# An antibody Fv against a helix and its flanking loops on an IS200-like transposase domain

The surface covered by this antibody Fv centered on a short helix with exposed hydrophobic side chains and acidic residues at both ends. It extended over the loops on either side and onto the end of the preceding helix. The target was a transposase IS200-like domain-containing protein from an unclassified Pseudofrankia.

Target sequence: MAGGVWVLIGRADRLLAGSGRPETSVEDYRRVWAAFGRFCDRVGVVEPVPDHIAMFLIDDGADVRALTAWQRFKRRAVTCLFAIDETGVFPGPVRTKKQSGVPAQFAGEFGLRSA

Starting Fv: VH: DVQLQESGPSLVKPSQTLSLTCSVTGDSVANGIWSWIRKFPGNRLEYMGFVNKNGFTHYNPSLKSRISITRDTSKNQYYLDLNSVTTEDTATYYCANYYLEYWGQGTLVTVSA VL: DIVLTQSPATLSVTPGNSVSLSCRASQSVNNILHWYQQKSHESPRLLIKYANQLQSGIPSRFSGSGSGTDFTLSINSVETEDFGMYFCQQQSPFLYTFGGGTKLEIK

Structure prediction before any mutation:
């Protein structure tokens, strides 16, 4: 059951380690990904889909109409998992949706302009 | 084992408020996300809304102005209030967790003059 | 709103035969589609999560398939205890919707 989401988290962690991000940022991603993996295990999700991001936040007690800065980071961090799953790369800072490797449906989470 | 049980009146007059209680055992209301669902005559199921761990609620838009879901974590209970009922609100009402894995037994509420 | 259309509305079957129940969504629900059984005077019972995950305690003659918009619940060798209502349900985070149900009855 846990192998699907935890395999993705493992791939994402390897890419994160090579990303050049500050260690505090690395630890924040890892904390969120572990929490998401435990969420998936608890609710029986083996192969998560993007709709599980909102469910994860609701389960954590969020008011999704008014996310805190930390909750917005959680949303972005889990969105990175789905972007990595689709593209094979950790999303980097880019100016457009096409250049980012971020799926179009998530572009707003990364502040990307429409190309 | 998590168990949920609905309680409240079985008959409510039109224009009154329908008020139901869900009592939860085997889990903490404070730590969960809790829902109300109803089944109309003719077997149509309708999701009514939820309250999450921090007390934030989300309601079916068709009920938004009439529905309130609240909790009392000290009693390990949560509640449904449905205002200004009509005969169209006659249904069996269920409490359940957010993921609809655990359901109460249901309570039939008839709205009639 | 995501509309779930179940067919047929009523399915008459002789015990021992196999059946398939259809659920079609008005837009993609990915794999977030669940199946419930409800017998007379009982609460709904979760059979299958996420299109194809059979729940603990549910007989193996039940199975589910599909993704996106088209989903099927299959019952191999229907038993007399299987008669009742069957509902599909989708879990958009903010508004769950249910199918209209299929009544499985003895032929």
């Amino acid at each position: 059951m846990a192998g699907g989401v935890w395999v993705l988290i493992g791939r994402a962690d390897r890419l994160l380690a090579g990303s050049g991000r500050p260690e505090t940022s690395v630890e924040d991603y890892r904390r969120v990904w572990a929490a998401f993996g435990r969420f998936c295990d608890r609710v029986g999700v083996v192969e998560p889909v993007p709709d599980h991001i909102a469910m994860f936040l609701i389960d954590d007690g969020a008011d999704v109409r008014a996310l805190t800065a930390w909750q917005r980071f959680k949303r972005r961090a889990v969105t990175c998992l789905f972007a990595i799953d689709e593209t094979g790369v950790f999303p980097g800072p880019v100016r457009t949706k096409k250049q980012s490797g971020v799926p179009a449906q998530f572009a707003g989470e990364f502040g990307l302009r429409s190309a | 084992d998590v168990q949920l049980q609905e309680s409240g009146p079985s008959l409510v007059k039109p224009s009154q408020t329908l008020s139901l209680t869900c009592s939860v055992t085997g889990d903490s209301v404070a730590n969960g996300i809790w829902s109300w669902i109803r089944k109309f005559p003719g077997n149509r199921l309708e999701y009514m809304g939820f309250v999450n761990k921090n007390g934030f609620t989300h309601y079916n838009p068709s009920l938004k102005s009439r529905i309130s879901i609240t909790r009392d974590t000290s009693k390990n209970q949560y509640y449904l209030d449905l205002n200004s009922v009509t005969t169209e609100d006659t249904a069996t009402y269920y409490c359940a967790n957010y993921y609809l894995e655990y359901w109460g037994q249901g309570t039939l509420v008839t709205v009639s003059a | 709103d995501i509309v779930l259309t179940q067919s047929p509305a009523t399915l008459s079957v002789t015990p021992g035969n196999s059946v398939s129940l259809s659920c079609r969504a008005s837009q993609s629900v990915n794999n977030i589609l669940h199946w419930y059984q409800q017998k007379s005077h009982e609460s709904p019972r979760l059979l299958i999560k996420y299109a194809n995950q059979l729940q603990s305690g549910i007989p193996s003659r039940f199975s589910g398939s599909g993704s996106g918009t088209d989903f099927t619940l299959s019952i191999n060798s229907v038993e007399t205890e299987d008669f009742g209502m069957y509902f599909c349900q989708q879990q958009s985070p903010f508004l769950y919707t249910f199918g209209g149900g299929t009544k499985l009855e003895i032929k």

Every structure and effect on binding described here was predicted by a model, and none was measured. Binder residues are marked HC (heavy chain) or LC (light chain), and unmarked residues belong to the target. Numbering runs sequentially along each chain. Each candidate was built from and compared with the reference, the best design up to that point.

## The hydrophobic patch at M55, I58 and V64

The first candidate was HC Y99S + LC F94D. In CDR-H3, HC Y99 had rested against V43 and M55 and hydrogen-bonded to D59, while LC F94 in CDR-L3 had covered I58 and V64. The pair was predicted to bind far worse, and the model could not place it reliably. Putting small polar groups where rings had covered hydrophobic surface was a likely cause.

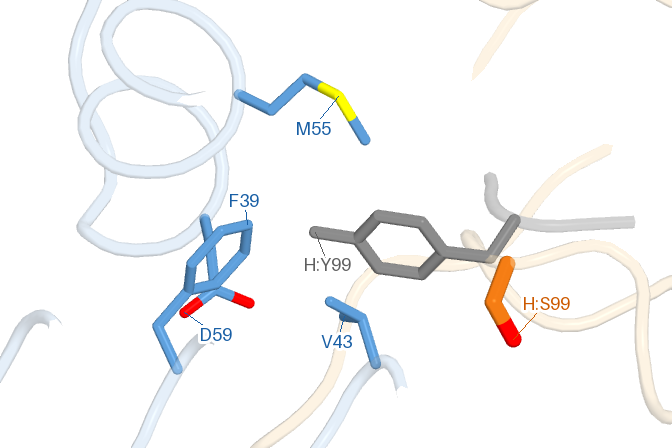
HC Y99S is shown with the old side chain in gray, the new one in orange, and target F39, V43, M55 and D59 in blue. Here and below, any dashes link polar atoms that lie close in one sampled model; the text follows the consensus of the predictions, so the two can differ.

HC N52P + LC F94H changed the same phenylalanine along with a CDR-H2 asparagine that had hydrogen-bonded to the backbone of G61 and A62. This was predicted to be severely damaging, and no dependable complex emerged. Proline cannot make those bonds and histidine is more polar than phenylalanine, so either swap could have been responsible.

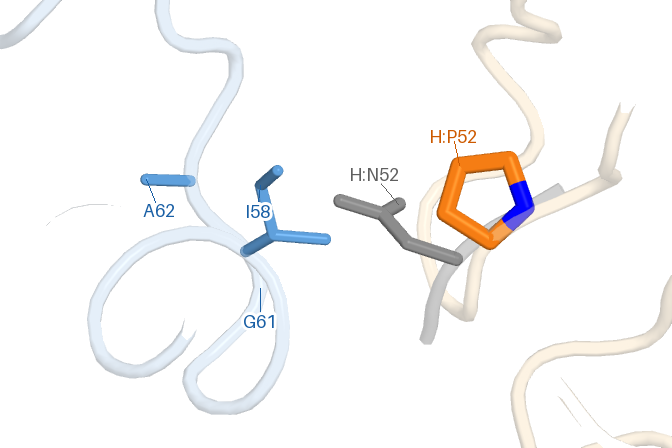
HC N52P is shown beside target I58, G61 and A62.

In HC I33F + LC I32V + LC Y96S, the CDR-H1 isoleucine had lain against I58 and D59, the CDR-L1 isoleucine had met V49, D51 and H52, and the tyrosine had grazed M55. The candidate was predicted to bind much worse, with an uncertain placement. Crowding near I58 or lost cover near M55 may have contributed.

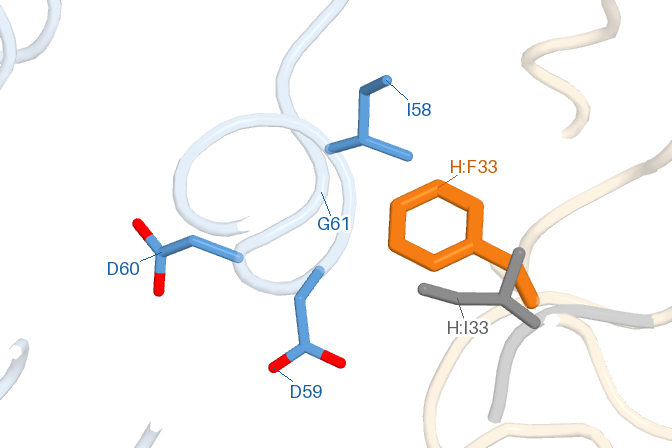
HC I33F is overlaid on the reference pose, with target I58, D59, D60 and G61.

LC N30H + LC F94L replaced an asparagine touching V49 and the ring over I58 and V64. It was predicted to bind better and became the reference. LC H30 stayed on V49, LC L94 kept only V64, and HC K53 stopped packing against D59. These contacts did not explain the gain, although leucine preserved the hydrophobic character of its site.

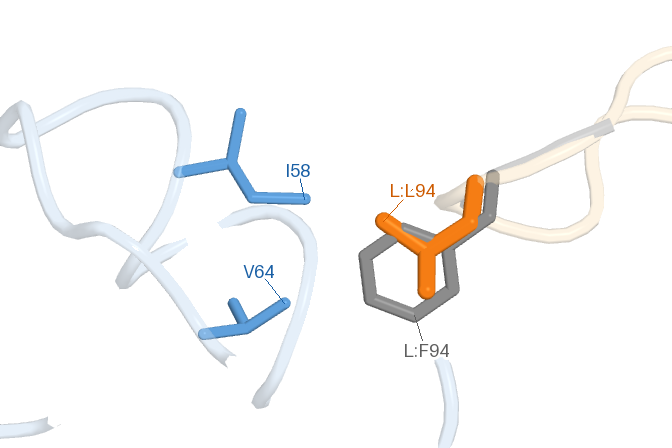
LC F94L is shown with target I58 and V64.

HC F56Q + HC Y98R + LC L94P altered residues that had contacted D63, the M55 and I58 pair, and V64, respectively. The combination was predicted to be highly damaging and gave no trustworthy binding mode. A charge beside the hydrophobic helix face was one plausible cause, and a proline reshaping CDR-L3 was another.

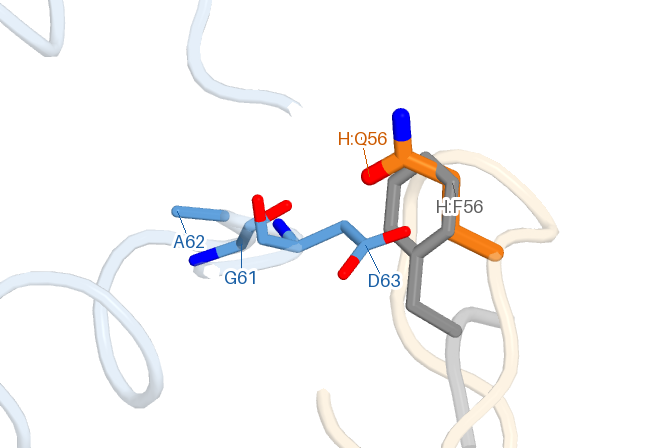
HC F56Q is shown near target G61, A62 and D63.

## The flank from V43 to H52

HC Y99Q changed only the tyrosine that had spanned V43, M55 and D59. It was predicted to bind far worse. Glutamine still reached V43 but lost both the M55 contact and the hydrogen bond to D59. The site appeared to need what tyrosine combines, a broad ring for packing and a hydroxyl placed to meet the carboxylate.

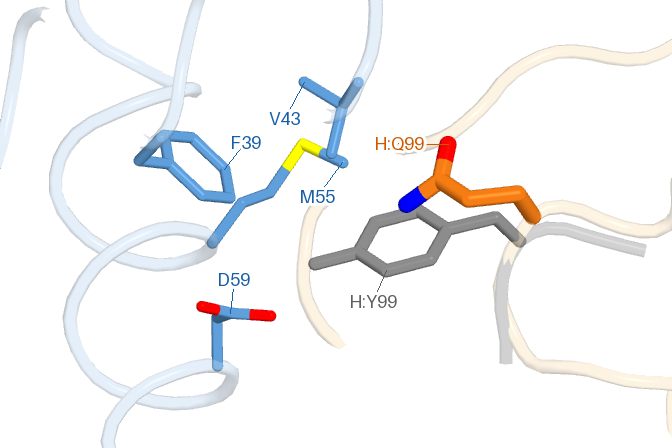
HC Y99Q is shown among target F39, V43, M55 and D59.

LC Y50W enlarged a CDR-L2 ring that had lain on G44 and V45 and hydrogen-bonded to the V43 backbone. The swap was predicted to be tolerated without benefit, so the reference kept tyrosine. Tryptophan retained those contacts, bonded to the G44 backbone too and reached H52. Meanwhile M55 gained contact with LC I32 and lost it with HC Y99, so gains and losses may have cancelled.

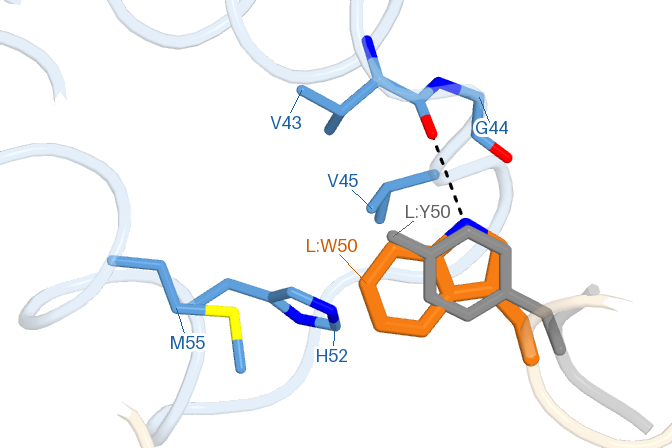
LC Y50W is shown with target V43, G44, V45, H52 and M55.

LC I32V, now on its own, shortened the side chain resting on V49 and H52. It was predicted to be advantageous and was carried forward. Valine only brushed those residues, while across the interface HC K53 regained its packing against D59. The smaller residue may have let the Fv settle differently. The result also suggested that the other swaps had caused the harm in the earlier candidate containing this one.

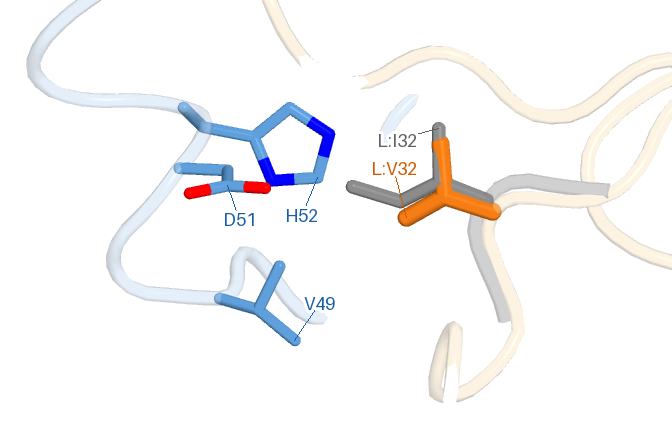
LC I32V is shown facing target V49, D51 and H52.

## The loop around G61 and the adjoining helix

HC I33P + HC N54G + HC F56I changed the isoleucine on I58 and D59, an asparagine bonded to the G61 backbone, and the ring on A62 and D63. The candidate was predicted to bind better, and all three swaps entered the reference.

HC P33 and HC I56 kept their predecessors' partners, while HC G54 scarcely reached G61. HC N52 gained packing on I58 but lost its bond to G61. HC K53 gave up its packing and backbone bond at D59 to lie against D60 and form a salt bridge. A better seating of CDR-H2 seemed likely, though no single swap could be credited.

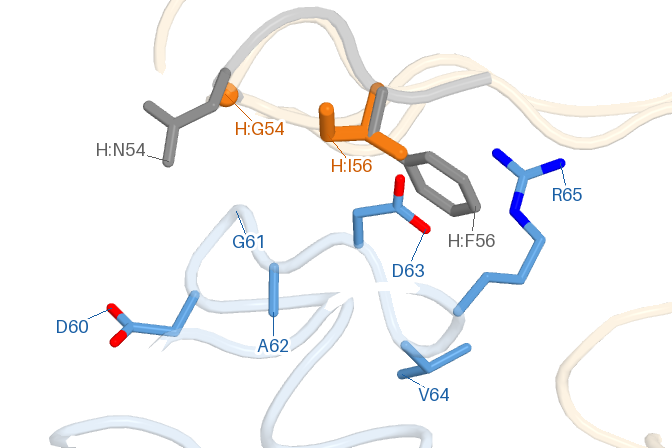
HC F56I + HC N54G is shown along the target stretch from D60 to R65.

LC Q53F + LC L94Q + LC Y96W replaced a glutamine bonded to the G44 backbone, the leucine on V64 and a tyrosine that by then sat against M55. It was predicted to bind much worse. LC F53 traded the hydrogen bond for contact with V46, LC Q94 found no stable partner, and LC W96 only skimmed M55. LC P93 also left M55, although LC Y50 gained H52. Poorer cover of M55 and V64 probably outweighed the new contacts at the edge.

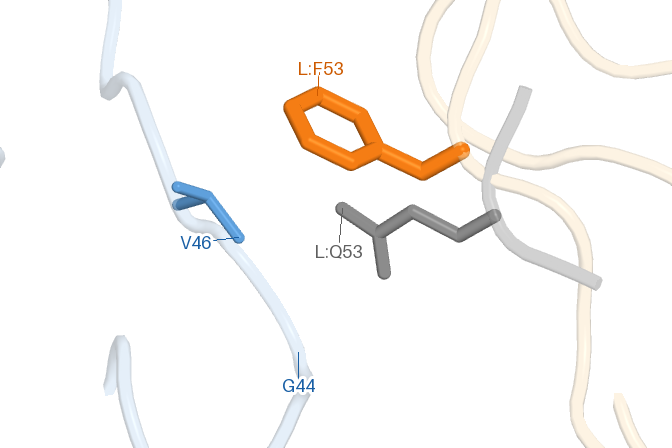
LC Q53F is shown beside target G44 and V46.

HC I56Y put a ring back where isoleucine had contacted A62 and D63. Predicted binding was essentially unchanged, and isoleucine stayed. Tyrosine additionally reached V64, while HC H58 lost contact with R65. This position seemed to accept either aliphatic or aromatic bulk.

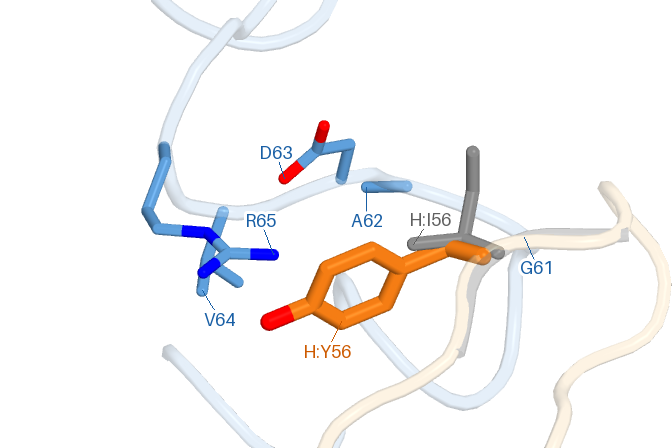
HC I56Y is shown against the target loop from G61 to R65.

HC Y98I + LC S92R exchanged the ring over M55 and I58 and a serine at the fringe of D51. The pair was predicted to be damaging. LC R92 formed a salt bridge with D51, LC H30 hydrogen-bonded to the same aspartate, and LC Y50 reached H52. However, HC I98 kept only a faint contact with I58, and LC Q91 came away from M55. The added polar bonds apparently could not repay the loss of central packing.

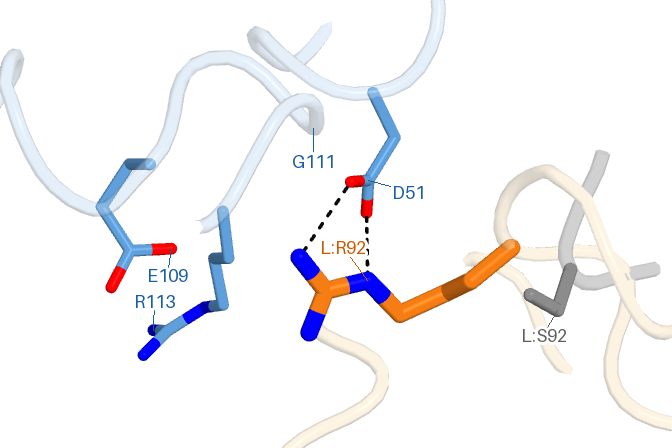
LC S92R is shown with target D51, E109, G111 and R113.

HC N52D + HC G54L changed the asparagine now bonded to the backbone of I58 and A62, together with the glycine near G61. It was predicted to bind far worse and yielded no reliable pose. Aspartate lacks asparagine's side-chain hydrogen-bond donor and brings negative charge toward an acidic stretch. That could explain the loss, although the leucine may also have mattered.

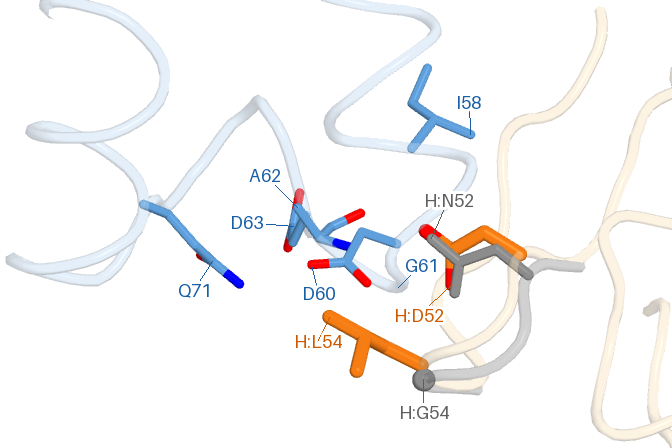
HC N52D + HC G54L is overlaid on the reference pose, with target I58, D60, G61, A62, D63 and Q71.

HC G54P replaced only that glycine, which had made marginal contact with G61. The swap was predicted to be damaging. Proline touched G61 just as lightly, and HC K53 gained contact there. HC N52, however, lost its I58 packing and its bond to A62, and HC P33 left D59. Proline's restricted backbone probably shifted the neighboring residues.

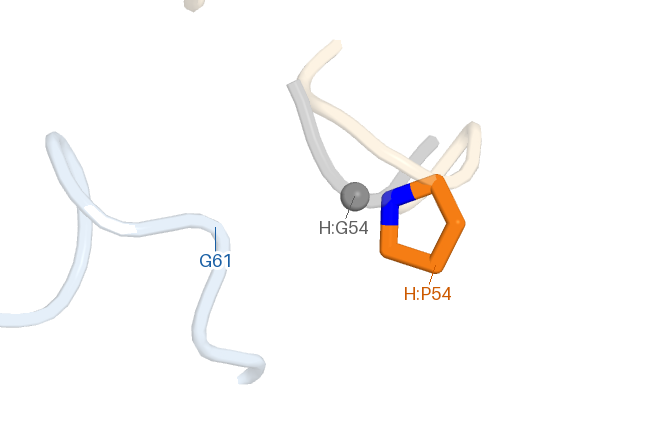
HC G54P is shown next to target G61.

## The helix face and its acidic ends

HC G54L + HC Y98N combined a swap at the glycine beside G61 with one at the tyrosine covering M55 and I58. Much worse binding was predicted. HC L54 settled against G61, but HC N98 held no consistent contact. LC Q91 and LC P93 both lost M55, and HC N52 no longer packed against I58. The pattern suggested that the ring had supported a wider cluster of contacts, though its effect was not isolated.

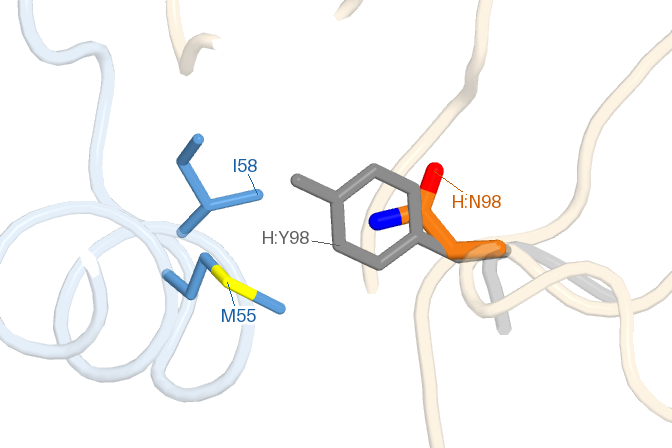
HC Y98N is shown facing target M55 and I58.

HC Y98D + LC Y96T removed two tyrosines from M55, the first of which had also touched I58. This was predicted to be severely damaging, and the model found no convincing arrangement. Uncovering the methionine while adding a carboxylate near D59 was a plausible reason.

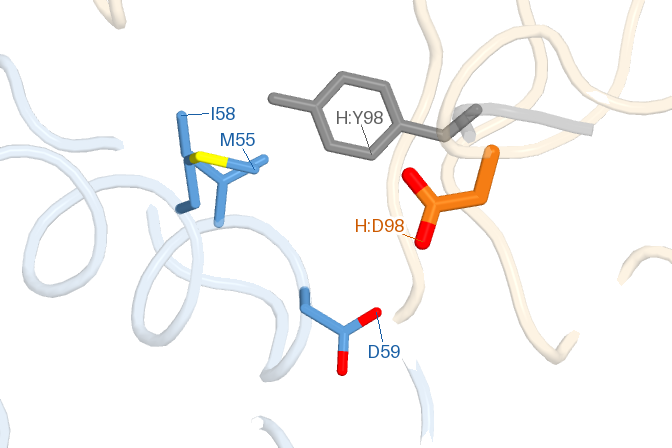
HC Y98D is shown with target M55, I58 and D59.

HC P33L + HC T57I + LC S92L changed the proline on I58 and D59, a threonine whose backbone had bonded to R65, and the serine just reaching D51. The candidate was predicted to bind worse. Both HC positions kept their contacts, LC L92 and LC H30 engaged D51, and HC K53 bonded to the D59 backbone. The cost may have come from losses nearby: the HC K53 salt bridge to D60, HC Y98 on M55 and LC P93 on D51.

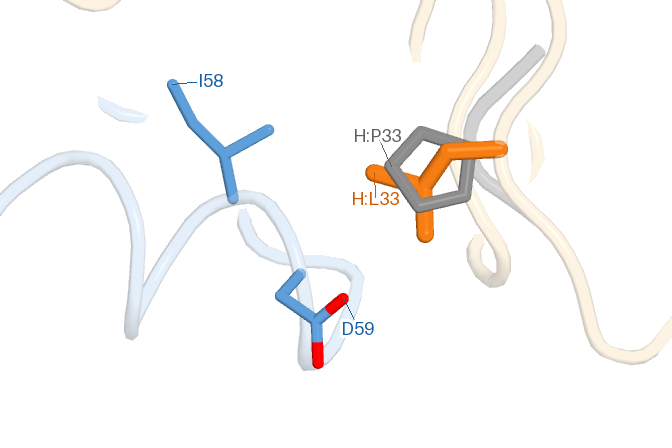
HC P33L is shown beside target I58 and D59.

HC K53R + LC V32L replaced the lysine paired with D60 and the valine lightly touching V49 and H52. The swaps were predicted to be tolerated, with no clear change, and were not kept. HC R53 lay along D59, D60 and G61 without the salt bridge, and LC L32 met V49, D51 and H52. LC Y50 gained a bond to the V43 backbone, while LC Y96 lost M55. Broader contact at the edges may have balanced the losses.

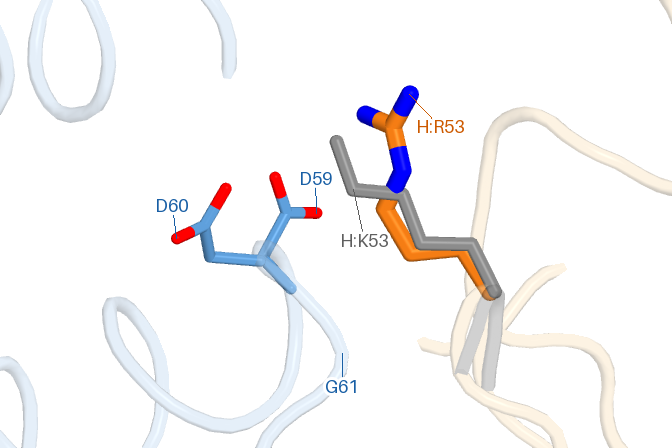
HC K53R is shown with target D59, D60 and G61.

## The interface as a whole

The best design carried HC I33P + HC N54G + HC F56I + LC N30H + LC I32V + LC F94L. It was predicted to bind far better than the starting Fv, and its interface was modelled with confidence.

Final Fv: VH: DVQLQESGPSLVKPSQTLSLTCSVTGDSVANGPWSWIRKFPGNRLEYMGFVNKGGITHYNPSLKSRISITRDTSKNQYYLDLNSVTTEDTATYYCANYYLEYWGQGTLVTVSA VL: DIVLTQSPATLSVTPGNSVSLSCRASQSVHNVLHWYQQKSHESPRLLIKYANQLQSGIPSRFSGSGSGTDFTLSINSVETEDFGMYFCQQQSPLLYTFGGGTKLEIK

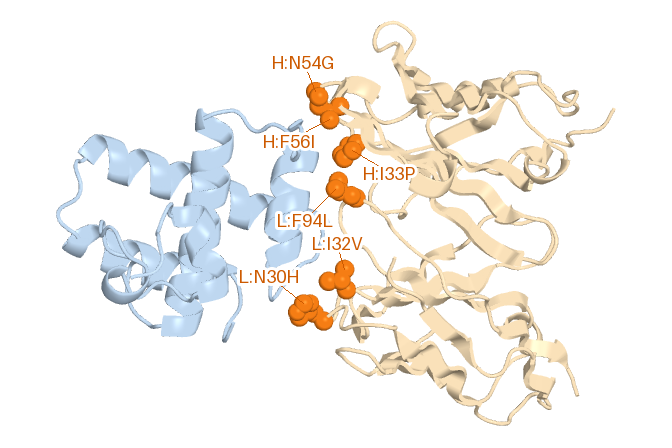
The final complex is shown with the target in pale blue, the binder in pale orange and the side chains that differ from the start as orange spheres.

Above all, the predictions favored keeping M55 and I58 covered. HC Y98 spanned both, HC F50 and HC P33 met I58, and HC Y99, LC Q91, LC P93 and LC Y96 surrounded M55. The evidence was most direct for tyrosine at HC 99, which also reached F39, V43 and D59. Every candidate that replaced HC Y98 or LC Y96 was predicted to bind worse, though each carried other swaps.

Along the loop around G61, the predictions favored a hydrogen-bonding asparagine at HC 52, a basic residue at HC 53 near D60, and glycine over proline at HC 54. Isoleucine or tyrosine suited HC 56, and a hydrophobic residue such as leucine suited LC 94 against V64. On the opposite flank, tyrosine or tryptophan served at LC 50, and valine was preferred to isoleucine at LC 32.

The changes to avoid, on this evidence, were small polar or charged replacements for the central rings, polar residues at LC 94, and proline at HC 52 or HC 54. Extra contacts at the rim brought no predicted gain when packing on M55 was lost along with them.